# Fitting an antibody to the helices of acyl carrier protein

This site on a bacterial acyl carrier protein posed a problem of mixed chemistry. Its helices carried hydrophobic side chains among charged ones, and acidic loops lay nearby. Burying hydrophobic surface is generally favorable, but stripping water from a charge is costly unless a polar partner replaces it.

Target sequence: MIRKEVLNNINDIFNDIFNDESIVITEASSAKDIDEWDSLNNIQIVVAVEKKFKIRFKASEISGWNNVGEMCDSIETLLQQK

Starting antibody Fv: VH: QVQLVQSGAEVKKPGSSVKVSCKASGGTSDDYDASWVRQAPGQGLEWMGWIFPYYGMINYAQKFQGRVIITADESSNTAYMELNSLKSEDTAVYYCAKLLFEFIKKGGRETLIYTLIWGQGTMVTVSS VL: DIVLTQTPLSLPVSLGDQASISCRSSQSRRRRRSNNNLHWYLQKPGQSPKLLIYKASNRYSGVPDRFSGSGSGTDFTLKISRVEAEDLGVYFCSQFGGNSPETFGAGTKLELK

Folding the sequences together gives this model.
């Protein structure tokens, strides 16, 4: 799965969780850029990503991401370990 | 299919404690989250708290802060809710619940939906 | 943060009647977007709640087509076109919100006259 496809799937998840098809996610996107992105819905996003890609993040990874690009890095690393 | 099975009904005296268990089957061994919700007779649903131990998250409703303890044993896929200093007003059915995330095809892509999967409920009666 | 207000709290019906139940969300002004992540549950006596409608208008698997949901923004409605005995119970609306995974309405008891 290529990086652009990973990002598009993440964008779809954000659109579904916030129920807003106008949200555009880039690699630089973070909680600072998206007002609705808080600690509670962050867990929803993480769980949805894990289900979508059939992966499991470590808790330390989740707390360490500064943006969606770093989440994509984690996803790609975990997919390669399959 | 995830199923939640709770411990049996309990009768308690005021001032005592109760601990209700909730065992999940059909989930992964590395993952167990639980929400606890109660329903007093003839009343609506009242959220008590939530645990997601894998991610290090525990949240309690303000009303129950200091009286409720929610824990999980990931090795047995079992969550627990302990309510202390019981009062007659705590008489209720106590439910555990788990968030189920599903992807369904809608409009040419997979769309995320979510629901709660509920345990069967545990009646706790507090009477002198 | 989010409060769900259901009306009516009790809805007496005869079998075969149409029934209509409303749920109003307080929806925070800090969030510009409408939130259609409103769900409807039926709780029959002695049972746990079961999902009927997700995201305002979508019937869950196995739910009869006499159930329909509508609405957006802050105002949502559940309709039953022809009430059957198996439909009796308490209906809850629910929405993700605040500092909890779920927020619930107070419930509407659908009962025989």
């Amino acid at each position: 799965m290529i990086r652009k496809e990973v990002l598009n799937n993440i964008n779809d998840i954000f659109n579904d969780i916030f129920n807003d098809e106008s949200i555009v996610i880039t690699e630089a996107s973070s909680a600072k850029d998206i007002d609705e992105w808080d600690s509670l819905n962050n867990i929803q996003i993480v769980v949805a990503v894990e289900k979508k890609f059939k992966i499991r993040f470590k808790a330390s990874e989740i707390s360490g991401w500064n943006n969606v690009g770093e989440m994509c890095d984690s996803i790609e690393t975990l997919l390669q370990q399959k | 299919q995830v199923q939640l099975v709770q411990s049996g009904a309990e009768v308690k005296k005021p001032g005592s404690s109760v601990k209700v268990s909730c065992k999940a089957s059909g989930g992964t061994s590395d993952d167990y989250d639980a929400s606890w919700v109660r329903q007093a007779p003839g009343q609506g649903l009242e959220w008590m708290g939530w645990i997601f131990p894998y991610y290090g998250m525990i949240n309690y409703a303000q009303k129950f802060q200091g009286r409720v303890i929610i824990t999980a044993d990931e090795s047995s896929n079992t969550a627990y809710m302990e309510l202390n200093s019981l009062k007659s007003e705590d008489t209720a059915v106590y439910y555990c619940a788990k968030l189920l995330f599903e992807f369904i095809k809608k409009g040419g892509r997979e769309t995320l939906i979510y629901t709660l999967i509920w345990g069967q409920g545990t009646m706790v009666t507090v009477s002198s | 943060d989010i409060v769900l207000t259901q009306t009516p709290l009790s809805l007496p019906v005869s079998l075969g009647d149409q029934a209509s139940i409303s749920c109003r969300s307080s929806q925070s002004r800090r969030r510009r977007r409408s939130n259609n992540n409103l769900h409807w549950y039926l709780q029959k006596p002695g049972q746990s709640p079961k999902l009927l409608i997700y995201k305002a208008s979508n019937r869950y698997s196995g739910v009869p087509d006499r159930f329909s949901g509508s609405g957006s923004g802050t105002d949502f409605t559940l309709k039953i076109s022809r009430v059957e005995a198996e439909d009796l119970g308490v209906y809850f609306c629910s929405q993700f919100g605040g500092n909890s995974p779920e927020t619930f309405g107070a419930g509407t008891k659908l009962e025989l006259k």

All structures and outcomes here were computed, so each verdict reflects a predicted interface score rather than a measured affinity. Numbering is sequential along each chain. Antibody residues carry VH or VL, and residues without a prefix belong to the target.

## CDR-H3 and the helical face

The first mutant was VH R109K. The arginine had rested against D12 and formed salt bridges with D12, D16 and E21. Predicted binding was reduced relative to the start. Lysine only grazed D12, suggesting that positive charge alone could not replace arginine's longer reach and broad guanidinium group.

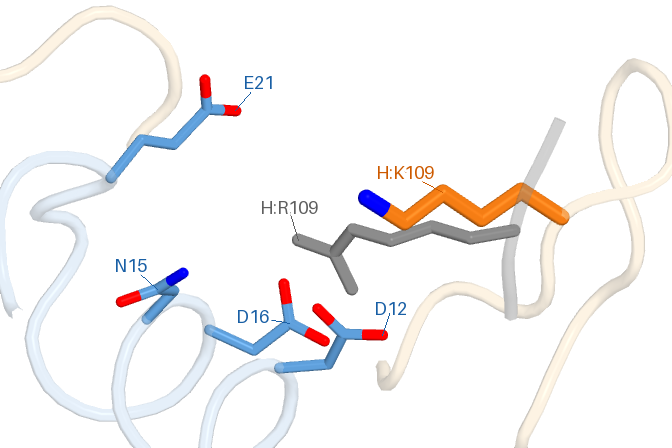
VH R109K, with the old side chain in gray, the new one in orange, and target D12, N15, D16 and E21 in blue. Only one of the repeated predictions is pictured each time, with dashes for its possible hydrogen bonds; the description keeps to bonds found in a majority of the models.

VH L112I altered a leucine that touched D16, I17 and A48 and hydrogen-bonded to D16 through its backbone. This mutant was inferior by the score. Isoleucine kept the bond and lay against I13 and D16, but VH F103 lost I13 and A48. Branching close to the backbone may have disturbed the neighboring packing.

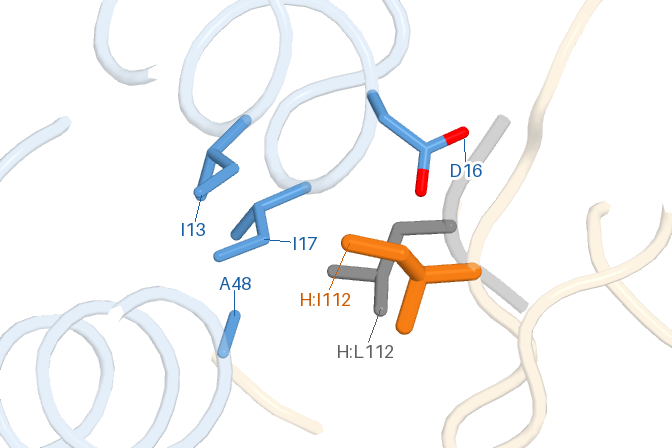
VH L112I beside target I13, D16, I17 and A48.

Next came VH F101V+F103W+T111I+Y114N. VH F101 had covered Q44, V47 and A48, and VH F103 had met I13, A48, K51 and K52. VH T111 had only brushed D16, and VH Y114 had skimmed Q44. Predicted binding was essentially unchanged.

Valine touched V47 and K51, tryptophan kept most of its predecessor's partners and bonded to the A48 backbone, isoleucine had no stable contact, and asparagine bonded to Q44. Gains and losses may have cancelled, and the starting design remained the current lead.

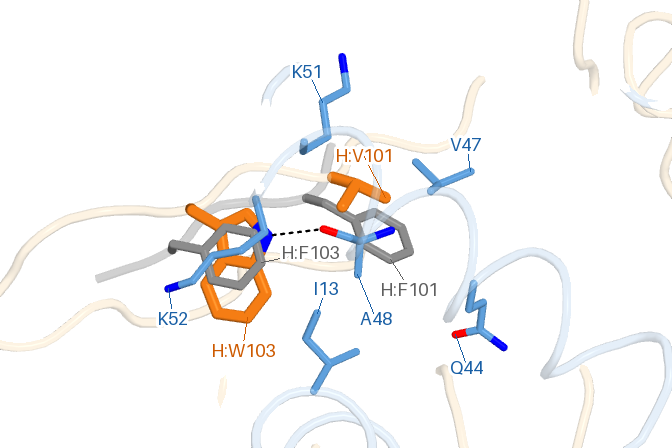
VH F101V+F103W among target I13, Q44, V47, A48, K51 and K52.

## CDR-L1, CDR-H1 and CDR-H2

VL R31K replaced an arginine with no lasting target contact. The score was about level. Lysine found no partner either, as might be expected of a conservative change outside the contact surface.

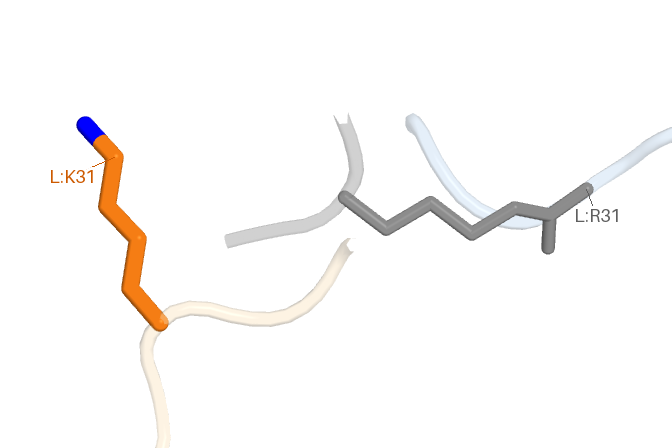
VL R31K, with the old binder overlaid on the new pose and no target residue near enough to draw.

In VH D31W, the original aspartate had lightly touched R56. The change reduced predicted binding. Tryptophan made no persistent contact, and VH R109 stopped packing against D12. A small acid may have suited the neighborhood of R56 better than a bulky ring.

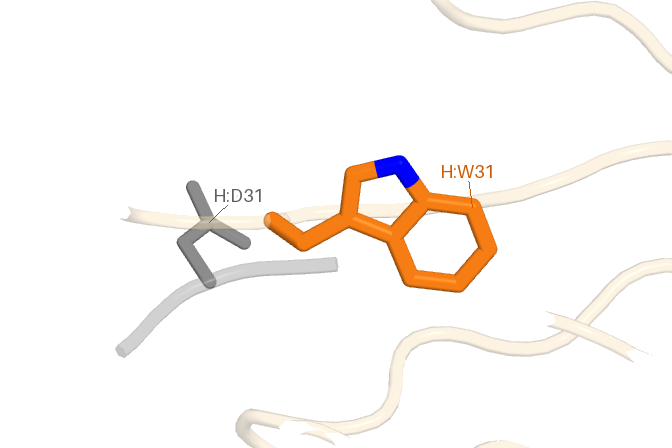
VH D31W, with the old binder superposed on the new pose and no target residue within drawing range.

VH M57F exchanged a methionine that lay against I43. Predicted binding stayed about the same. Phenylalanine also met I43, which apparently accepted either hydrophobic partner. None of these changes was carried forward.

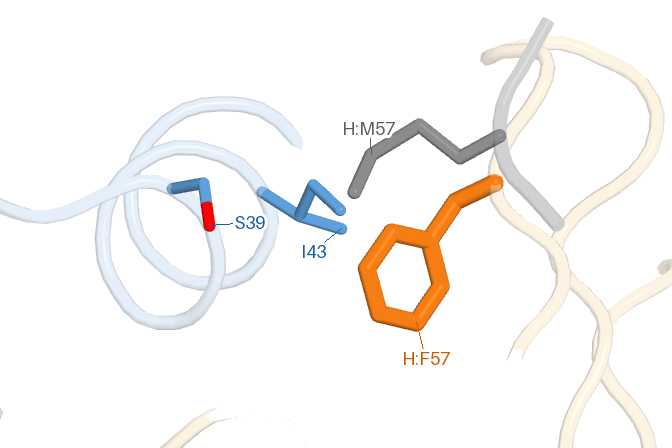
VH M57F near target S39 and I43.

## The heavy-chain loops around target V47

VH F101R put a charged side chain in place of the ring covering Q44, V47 and A48. The mutant was far superior by the score and became the current lead. Arginine retained only the packing with V47, so its contacts did not explain the gain. One possibility is that a hydrocarbon stem with a water-compatible tip suited this boundary between hydrophobic and polar surface.

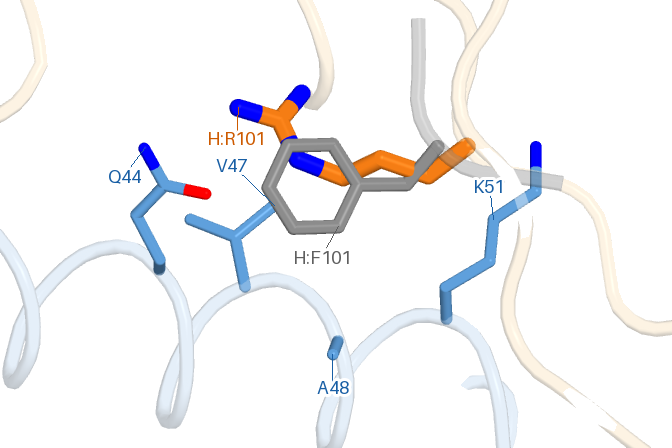
VH F101R alongside target Q44, V47, A48 and K51.

On that background came VH S29F+D31L+R101K+T111K. In the current lead, the serine grazed R56, the aspartate formed a salt bridge with K51, the arginine touched V47, and the threonine brushed D16. Predicted binding was reduced.

VH F29 had no stable partner, while VH L31 leaned on R56. VH K101 kept V47 and bonded to Q44, and VH K111 paired with D16 and E21. Losing the K51 bridge and the contact between VH W50 and L40 may have outweighed these additions, although no single change could be blamed.

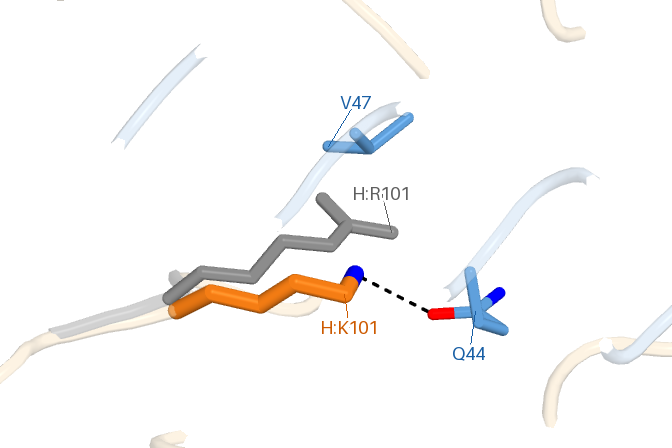
VH R101K beside target Q44 and V47.

VH F103M replaced the ring lying among I13, A48, K51 and K52. By the score, this mutant was far inferior. Methionine held only K51, and VH R109 lost its bridge to D16. Since tryptophan had been tolerated in an earlier combination, a broad aromatic face was probably needed to span these helices.

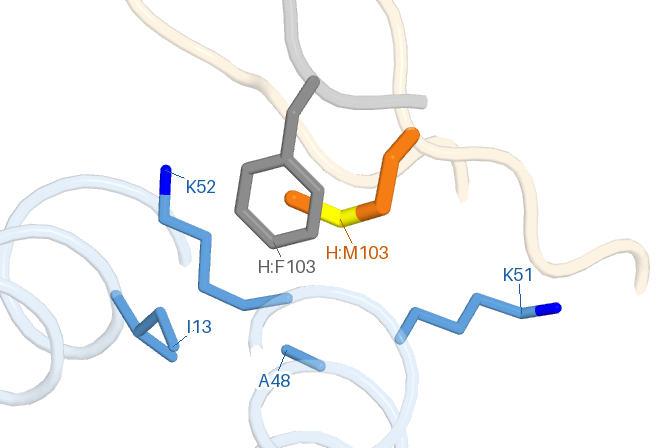
VH F103M among target I13, A48, K51 and K52.

VH F52A+Y54S+M57F+L112Y altered CDR-H2 and CDR-H3 together. VH F52 had covered I43 and V47, while VH Y54 touched R56 and bonded to the target's F57 backbone. VH M57 had met I43, and VH L112 had contacted D16 and I17. Predicted binding was greatly reduced.

The complex could not be modelled reliably, leaving the new contacts unknown. Removing the CDR-H2 rings was a plausible cause, given that VH M57F alone had been neutral, but the new tyrosine could also have contributed.

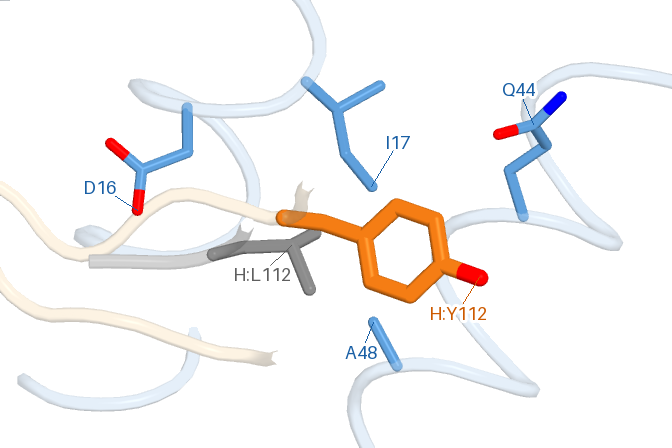
VH L112Y, with the mutant overlaid on the earlier pose, near target D16, I17, Q44 and A48.

VH Y114P changed a tyrosine that only skimmed I17 and Q44. It proved far inferior by the score. Proline hardly reached Q44, the antibody shifted, VH F52 lost V47, and VH F103 lost I13. Proline restricts the backbone and lacks an amide hydrogen, so it may have distorted the loop that positioned other contacts.

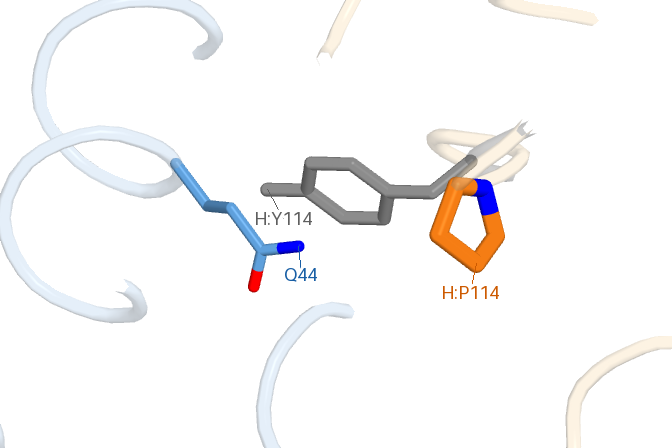
VH Y114P near target Q44, with the old binder superposed on the new pose.

Another mutant combined VH Y54H+L112F+Y114M with VL R33S. VH Y54 had engaged R56 and the F57 backbone, and VH L112 had held D16 and I17. VH Y114 had made glancing contact with I17 and Q44, as had VL R33 with F18, N19 and D20. Predicted binding improved, and all these changes joined VH F101R in the current lead.

In a shifted pose, histidine kept the old contacts and added K58. Phenylalanine preserved the backbone bond to D16 but now lay against V47, A48 and K51. Methionine settled on Q44 and V47, serine had no lasting partner, and VH D30 gained a salt bridge to K51. Fuller coverage of the helix may have outweighed a new close approach between the acids VH D31 and target E50, but the credit belonged to the combination.

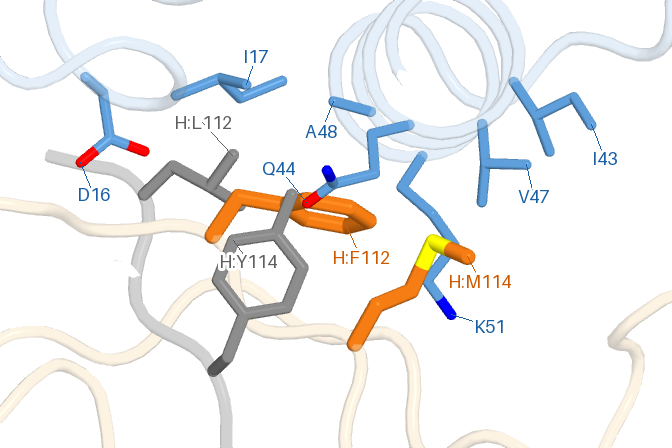
VH L112F+Y114M with target D16, I17, I43, Q44, V47, A48 and K51.

## The light-chain loops and neighboring CDR-H3

VL R32K exchanged an arginine that had no regular target partner. Predicted binding was effectively unchanged. Lysine formed a salt bridge with D20, but such a peripheral pair may have offered little advantage over contact with water.

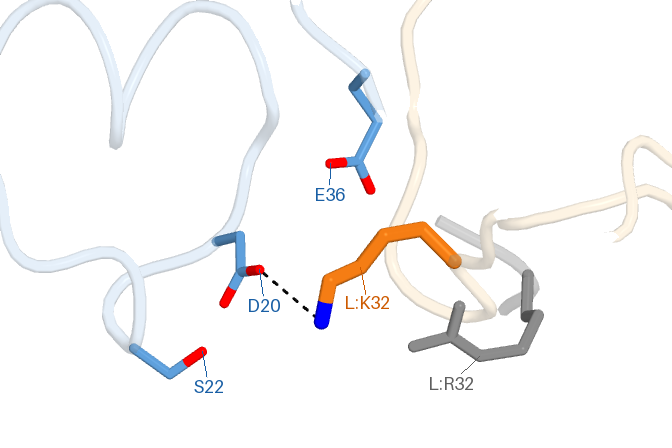
VL R32K near target D20, S22 and E36.

VL R31Y revisited an arginine that still made no sustained contact. The mutant scored on a par with the current lead. Tyrosine bonded to N41, VH H54 bonded to R56, and packing increased elsewhere, so added contacts were no guarantee of a better score. Neither this change nor VL R32K was kept.

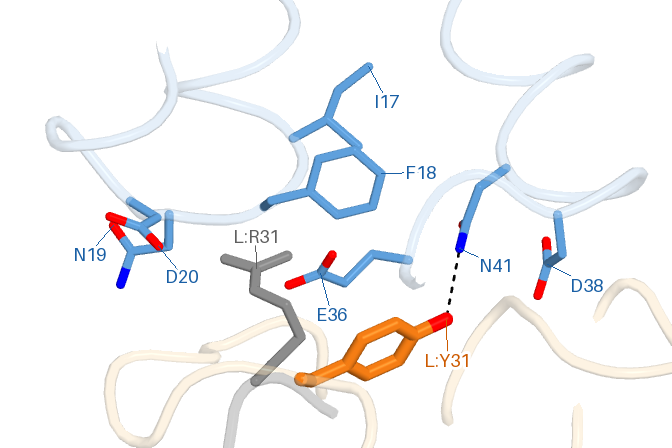
VL R31Y with target I17, F18, N19, D20, E36, D38 and N41.

VH E110Y+M114N was paired with VL N37Y+G97K. The glutamate had formed a salt bridge with K52, and the methionine had covered Q44 and V47. VL N37 had just reached Q44, and VL G97 had grazed L40. Predicted binding was sharply reduced, and no dependable pose emerged. Lost charge pairing, lost packing or crowding by larger light-chain residues could each have been responsible.

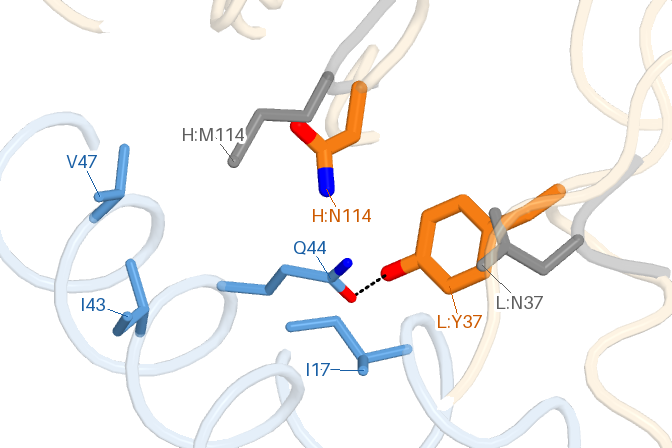
VH M114N and VL N37Y near target I17, I43, Q44 and V47.

## The whole interface

The best design carried VH Y54H+F101R+L112F+Y114M and VL R33S. It was far superior to the start by the score, and its interface was predicted with confidence.

Final sequence: VH: QVQLVQSGAEVKKPGSSVKVSCKASGGTSDDYDASWVRQAPGQGLEWMGWIFPHYGMINYAQKFQGRVIITADESSNTAYMELNSLKSEDTAVYYCAKLLREFIKKGGRETFIMTLIWGQGTMVTVSS VL: DIVLTQTPLSLPVSLGDQASISCRSSQSRRRRSSNNNLHWYLQKPGQSPKLLIYKASNRYSGVPDRFSGSGSGTDFTLKISRVEAEDLGVYFCSQFGGNSPETFGAGTKLELK

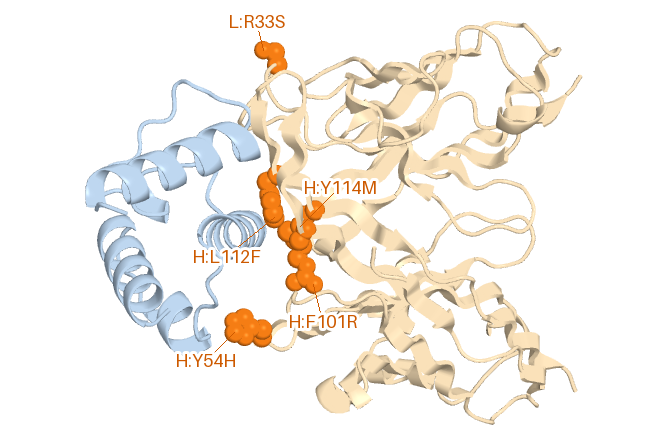
The final complex, with the target in pale blue, the binder in pale orange, and side chains that differ from the start as orange spheres.

The predictions favored hydrophobic coverage of the helix bearing I43, V47 and A48. VH W50, VH F52, VH Y55 and VH M57 supplied it from CDR-H2, while VL F96 covered L40 and Q44. In CDR-H3, the clearest preferences were arginine at VH 101 and an aromatic ring at VH 103. Phenylalanine at VH 112, methionine at VH 114 and histidine at VH 54 were favored as part of a combination.

Around that center, the models favored complementary charges: arginine at VH 109 facing E21, and acids at VH 30, VH 31 and VH 110 facing K51, R56 and K52, respectively. Extra polar contacts from CDR-L1 brought no clear benefit. The predictions argued against lysine at VH 109, isoleucine at VH 112 and tryptophan at VH 31, and more strongly against methionine at VH 103 or proline at VH 114.